Side-chain choices for a minibinder against a Saccharibacter DUF1834 protein

The target, a DUF1834 family protein from Saccharibacter, presents a surface of strands and helices where greasy side chains lie among charged and polar ones. A binder has to cover such a surface while replacing the hydrogen bonds that its polar groups make with water. Every structure and outcome here comes from computation, and none has been measured.

Target sequence: MAQGDRYAANRTTTNIQLTPTEPQIMKALGDWLETVLPSGWVVLQAQQNRATPPLPPFALMQIISRKRKATNSREYHDQSVTIIQSLIMSIQVTLYGTGAGDGAVQLNTAWRDHDAVAFFRDVLPEAAPLYGSEPRQHPFTTAEKQYEDTWSLDLALHVNSRITRPVESAKELTMTAESADKLLTKTETLS

Starting minibinder: MTLEIAKDNLQLLKEIYLEIKDDDPEAEEQFFDGFRNVMWQVFGDLSEEEFQAEYDRHMAWLESQ

Computed backbone of the complex, before any changes:
Amino acid sequence: MAQGDRYAANRTTTNIQLTPTEPQIMKALGDWLETVLPSGWVVLQAQQNRATPPLPPFALMQIISRKRKATNSREYHDQSVTIIQSLIMSIQVTLYGTGAGDGAVQLNTAWRDHDAVAFFRDVLPEAAPLYGSEPRQHPFTTAEKQYEDTWSLDLALHVNSRITRPVESAKELTMTAESADKLLTKTETLS
Amino acid sequence: MTLEIAKDNLQLLKEIYLEIKDDDPEAEEQFFDGFRNVMWQVFGDLSEEEFQAEYDRHMAWLESQ
Repeated sequence: MAQGDRYAANRTTTNIQLTPTEPQIMKALGDWLETVLPSGWVVLQAQQNRATPPLPPFALMQIISRKRKATNSREYHDQSVTIIQSLIMSIQVTLYGTGAGDGAVQLNTAWRDHDAVAFFRDVLPEAAPLYGSEPRQHPFTTAEKQYEDTWSLDLALHVNSRITRPVESAKELTMTAESADKLLTKTETLS
Repeated sequence: MTLEIAKDNLQLLKEIYLEIKDDDPEAEEQFFDGFRNVMWQVFGDLSEEEFQAEYDRHMAWLESQ
């Protein structure tokens, strides 16, 4: 019985190519967390289709927000167009269990270090560690989880998303005529 | 490809800074933390002296805006 990834697999369609995908981003972040947290910590993405969480210690990653810049860039190729969008993703990391406070400090410190930047350059160069919040302690859980040490922080990630779409069929040329009107005007202005 | 992406990241982060710098002092401080990281993404292979020169040049430009 082969278990796949704890994170979603990369997907590509025949008409639209997105890189990096959310699963690729969350895999890279999860892999990075595993390099910083001590052995024995399990890293999970929140809202995965799992029946129960593991026993502590574990860390959950949850996407909180995505902020886009106002203007996208476009690159033109013979039979395709690539739309480039920059965004800042805020991802909350919550640590549960003994050592969560020290773990949160370790993550906050490591996220602000050259080695974190180098990690992402190697595994997902479209993304970069940006900044992070100060760690926060959560003083109470449910009665079933009283006395559990729980800490969280937010990690901001700069992501340069690229969407590549083929443009070669007569049907596609018709559908892009309205958008191409803007593009042709922009191209004439630049040449 | 990796360096071209890093340069795009740096340019876009400068644009974000210009949008936020007057609105939120905490966001500005967080921006400078992230700016150094993206500078490392672009210039991290330089000597520390060369990196600091590039960093200072970029910071001077940002402060002039």

Mutations always refer to the binder. Each design is built on, and compared with, the best so far, called the reference. The first reference is the starting minibinder, which has no reliable placement on the target, so its contacts are unknown.

1. Would E15P, in the first helix, hurt the binder's grip on the target? Yes, it is predicted to weaken binding. The variant has no dependable pose either, but proline lacks a backbone amide hydrogen and may disrupt the helix.

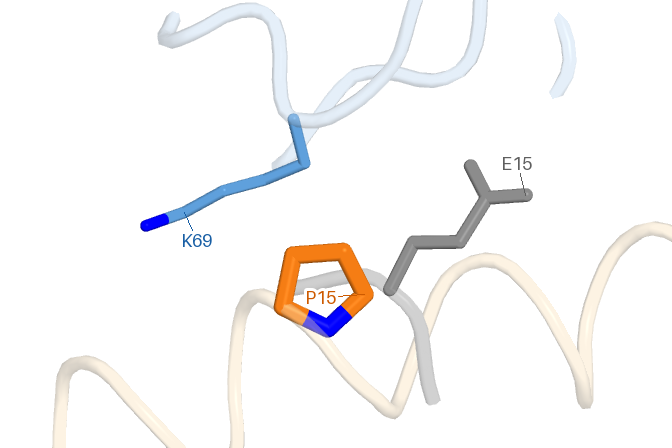
E15P near target K69, with the old side chain gray, the new one orange and target residues blue. Here and below, any dashes link polar atoms that lie close in one sampled model; the description keeps to bonds found in a majority of the models.

2. What verdict describes the predicted binding consequence of Q30R/D45M, in the second helix and the following loop? Decline. Both mutations make the binder less negative, but without a settled pose the cause is unclear.

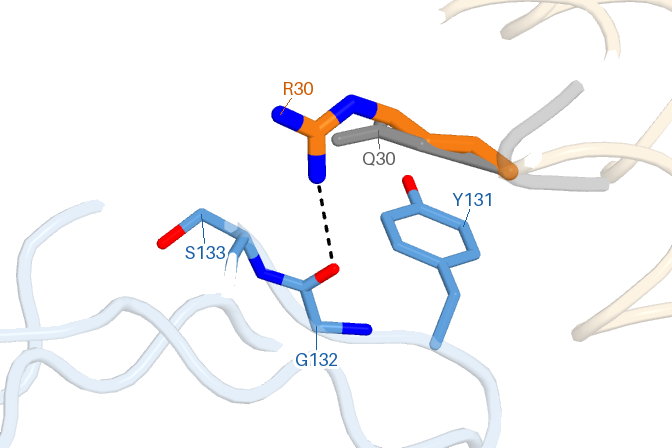
Q30R with target Y131, G132 and S133.

3. Does G34M, in the second helix, weaken or strengthen the grip? It weakens the modelled grip. Placement stays uncertain. Methionine usually suits a helix better than glycine, so the trouble may be a lack of room for a side chain.

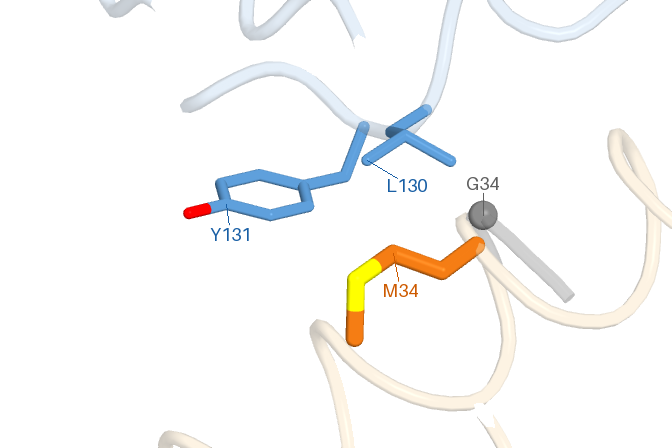
G34M with target L130 and Y131.

4. Would ordering N9D/E15A, which moves a negative charge along the first helix, give me a better binder? No, a worse one is expected. There are no trustworthy contacts to explain why.

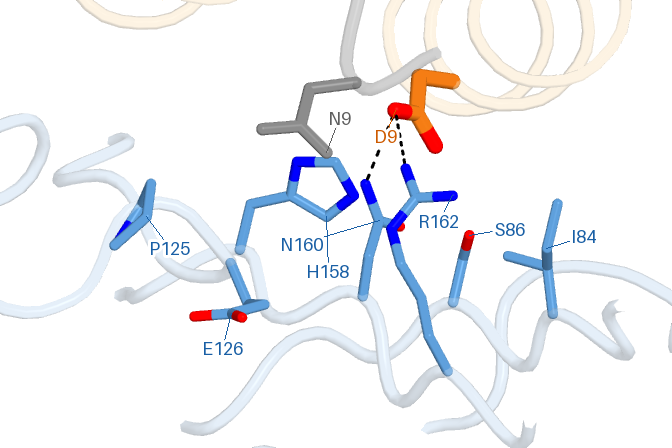
N9D with target residues including S86, H158 and N160.

5. Is binding lost with E15Q/N37L, one mutation in each of the first two helices? Yes, predicted binding declines. The pair removes a charge and trades an amide for a hydrocarbon, but the pose is unresolved and neither change can be singled out.

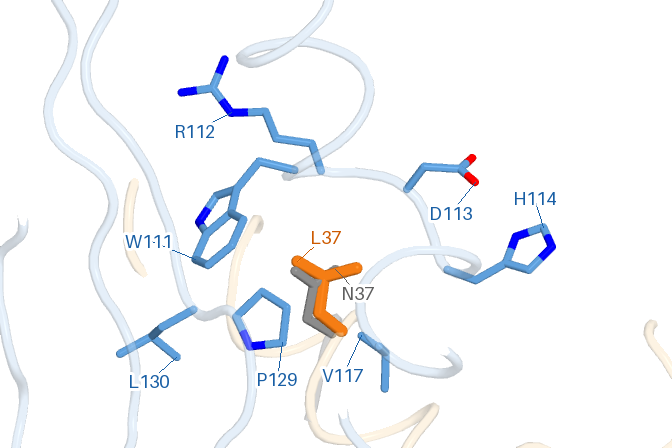
N37L with target residues including V117, P129 and L130.

6. Would L13Y/Q41I, putting a ring in the first helix and a branched hydrocarbon in the second, hurt the grip? Yes, computed binding weakens. No clear docking position emerges to suggest a reason.

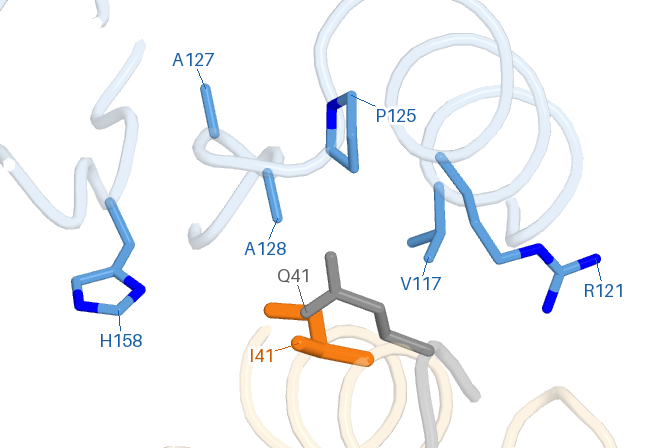
Q41I with target residues including V117, R121 and P125.

7. What is L13F/G34V expected to bring for binding? Decline. The pose remains doubtful. Crowding at position 34 would agree with design 3, though the phenylalanine could also be responsible.

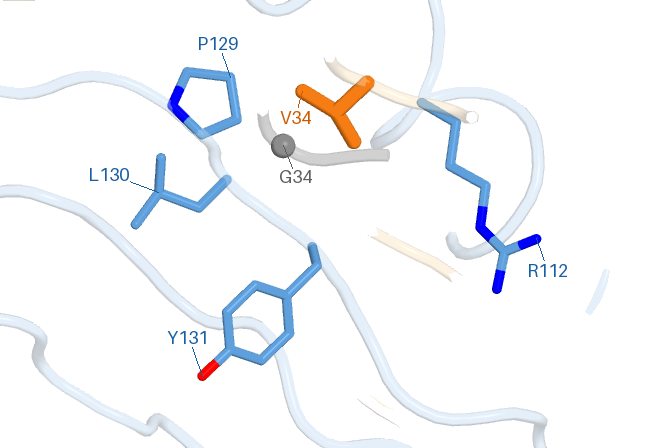
G34V with target R112, P129, L130 and Y131.

8. Could you tell me whether D33Y/Q41V, both in the second helix, weakens or strengthens the grip? It is predicted to weaken it. A greasier helix is not enough here to give the binder a definite seat.

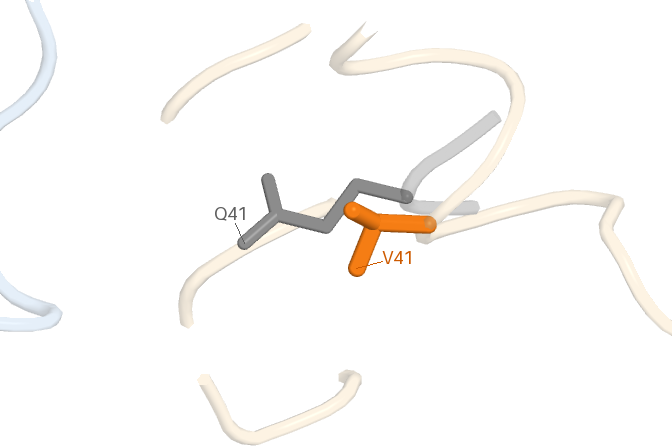
Q41V, with the old binder laid onto the new pose and no target residue close enough to draw.

9. Would L13V/D33Y give me a better binder than the reference? No, the prediction is a worse binder, again without a credible pose. Valine's poor fit to helices or the loss of aspartate's charge might contribute.

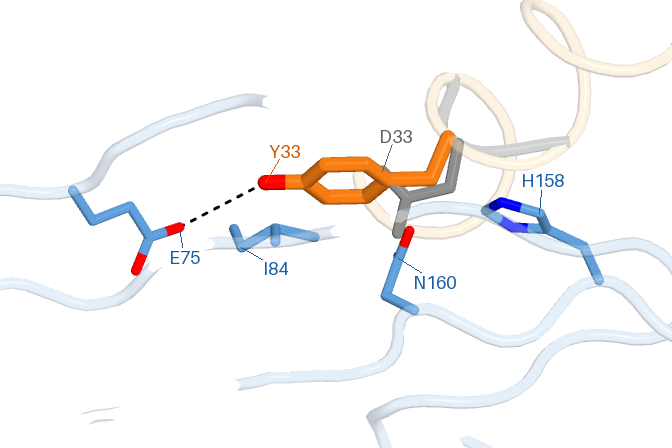
D33Y with target E75, I84, H158 and N160, the old binder laid onto the new pose.

10. Is binding lost with Q41Y/V42I, which enlarges neighbouring side chains in the second helix? Yes, modelled binding declines. The placement is too uncertain to assign the loss to either mutation.

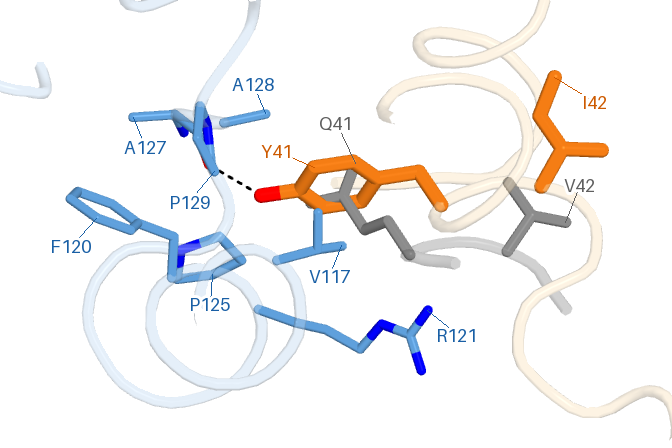
Q41Y/V42I with target residues including V117, F120, R121 and A128.

11. Would the two aromatic side chains of Q30Y/G34W hurt the grip? Yes, they are expected to weaken binding. Contacts cannot be read, but another replacement of G34 accompanies a loss, consistent with limited space there.

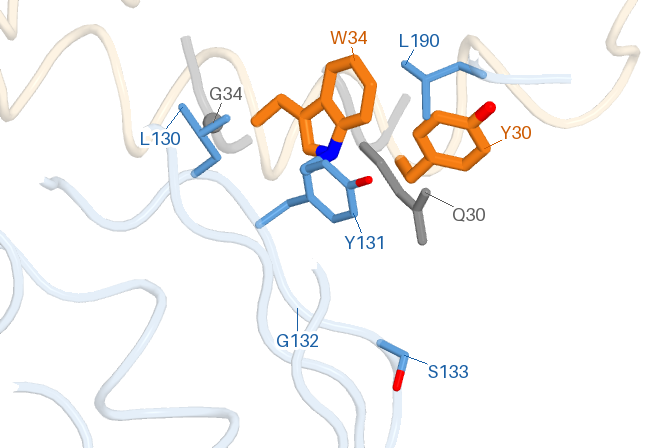
Q30Y/G34W with target residues including L130, Y131, G132 and S133.

12. Which word sums up the computed effect on binding of W40Y/Q41F, late in the second helix? Decline. One ring shrinks and another appears, and with no firm pose the result goes unexplained.

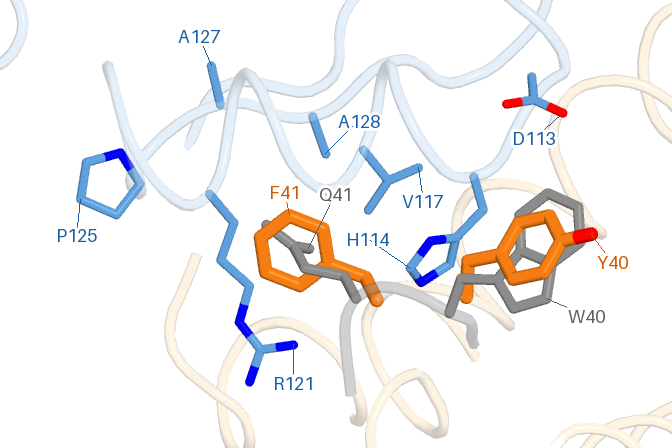
W40Y/Q41F with target residues including H114, V117 and R121.

13. Does N9H, replacing a first-helix asparagine whose contacts are unknown, weaken or strengthen the grip? It greatly strengthens the predicted grip, and this design becomes the reference. The binder now has a defined pose, with its H9 resting against target S86, H158, V159 and N160 and hydrogen bonding to H158 and N160. Histidine offers both a flat face and polar nitrogens, which plausibly helps locate the helix on these polar strand residues.

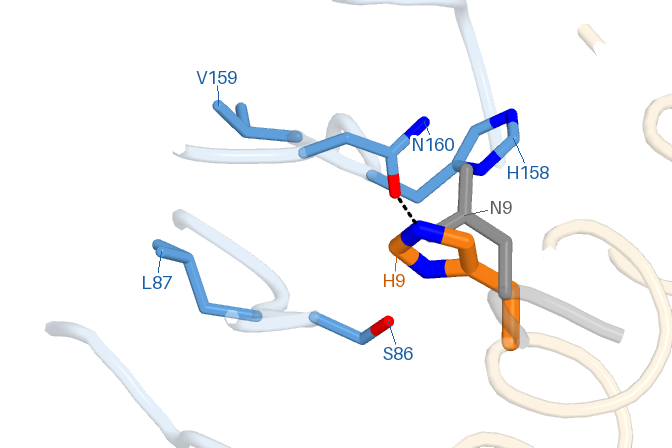
N9H with target S86, L87, H158, V159 and N160, the old binder laid onto the new pose.

14. Binder Q11 hydrogen bonds to target K69, while binder Q41 lies against target V117 and R121 and hydrogen bonds to the backbone of P125. Would ordering Q11A/Q41Y give me a better binder? Yes, a better one is predicted, and both mutations join the reference. A11 makes no lasting target contact. Y41 keeps the glutamine's interactions and also reaches target A128, while binder H9 gains packing with target L87 and loses it with N160. Tyrosine may cover its patch more fully while still donating a hydrogen bond. It cannot take sole credit, however, since A11 comes with it and Q41Y is also part of the loss in design 10.

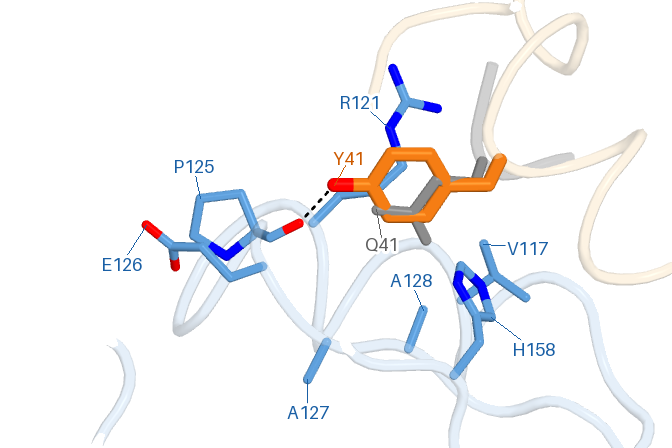
Q41Y with target residues including V117, R121, P125 and A128.

15. Binder E15 lies against target K67 in a salt bridge, and binder Y41 touches target V117, R121 and A128 and hydrogen bonds to the P125 backbone. Is binding lost with E15R/Y41M? Yes, computed binding declines, so the reference stands. R15 hydrogen bonds to target S73 and the backbone of T71, and M41 covers the tyrosine's patch without its hydrogen bond. The binder shifts, and its M1, D8 and H9 lose their packing against target H158, K69 and S86, respectively. Binder I5 meets target P125, and binder D8 pairs with target R162 but also nears the like charge of E75. Losing the K67 salt bridge, the backbone hydrogen bond or both probably outweighs the gains.

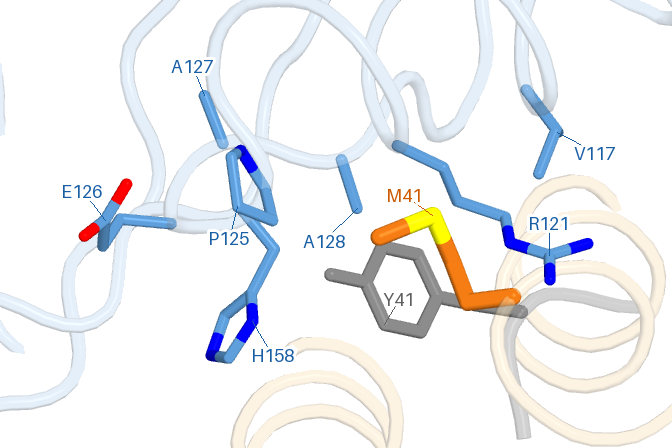
Y41M with target residues including V117, R121, P125 and A128.

16. Binder H9 contacts target S86, L87, H158 and V159 and hydrogen bonds to N160, whereas binder I20, further along the first helix, has no persistent partner on the target. Would H9N/I20E hurt the grip? No, it is predicted to improve it, and both mutations are carried forward. The restored N9 hydrogen bonds to target S86, H158 and N160 and leans on H158. E20 also makes no regular contact, and binder E26 comes near the like-charged target E134. Histidine is evidently not required in this background. The amide may suit these polar partners once the pose is established, but the starting design has N9 too, so it is not sufficient. E20 might act through overall charge or the binder's fold, which the contacts cannot show.

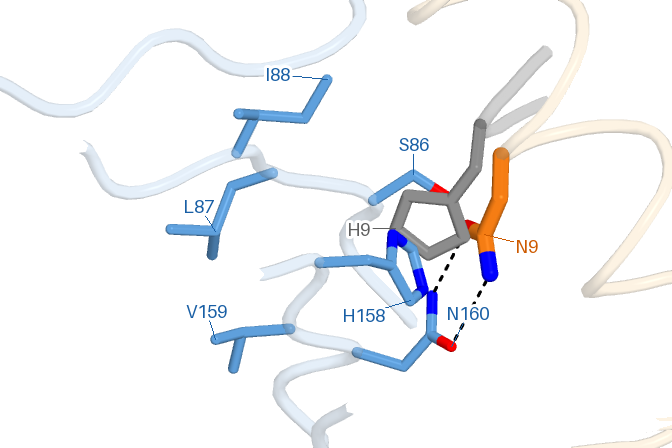
H9N with target residues including S86, H158 and N160.

17. Binder L13, in the first helix, sits against target Y131. What verdict describes the binding consequence of L13K? Decline, and the predicted loss is large, so leucine stays. K13 hydrogen bonds to the backbone of target P129 in a shifted pose, where binder N9 also bonds to that backbone and binder L12 meets target L130 and H158. Binder I5 leaves target I84, and binder D8 loses its packing with target K69 and its hydrogen bond to S73. The likely cause is the cost of burying a charge where leucine provides a snug nonpolar contact.

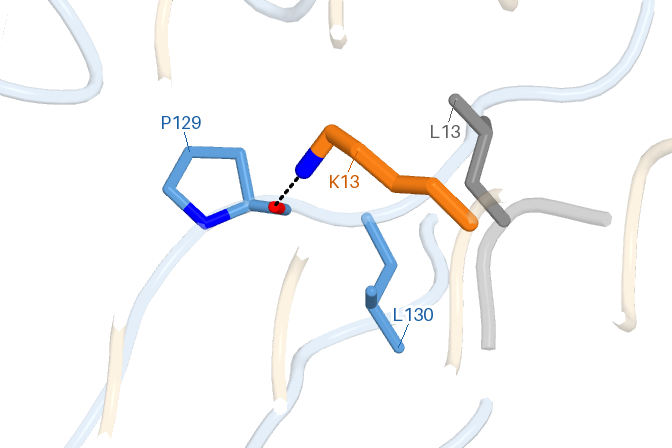
L13K with target P129 and L130, the old binder laid onto the new pose.

The best overall is design 16, which has a confidently modelled interface and is predicted to bind far better than the start. Because position 9 returns to asparagine, its net change is Q11A/I20E/Q41Y.

Final sequence: MTLEIAKDNLALLKEIYLEEKDDDPEAEEQFFDGFRNVMWYVFGDLSEEEFQAEYDRHMAWLESQ

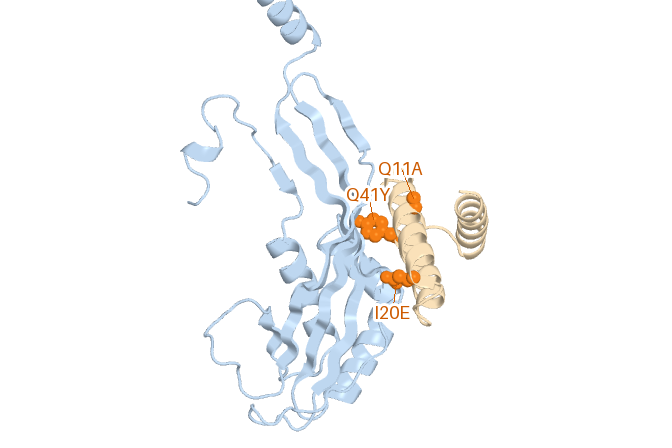
The whole final complex, with the target pale blue, the binder pale orange and side chains that differ from the start as orange spheres.

What does this target want from a binder? Along the first helix, the predictions favor aliphatic side chains: I5 against target I84, L12 against target L87 and I88, L13 against target Y131, and I16 against target K67 and I88. Position 9 suits a hydrogen-bonding residue facing target H158 and N160, histidine or asparagine depending on the rest of the sequence.

Along the second helix, they favor glycine at 34, whose backbone hydrogen bonds to that of target L130, flanked by the amides Q30 and N37, which bond to the target backbone at G132 and at P129 and L130. Binder W40 covers target D113, H114 and V117, and Y41 combines ring packing with a hydrogen bond to the target's P125 backbone. The binder's acidic D8 pairs with target K69, E19 with K67, E29 and D33 with R112, and D45 with R121. Most of these preferences are read from the final model and are not isolated by single mutations.

The predictions argue most strongly against lysine at 13, and also against proline at 15 and added bulk at 34. More tentatively, because the two changes come together, they disfavor reversing the charge at 15 while removing the hydrogen-bond donor at 41.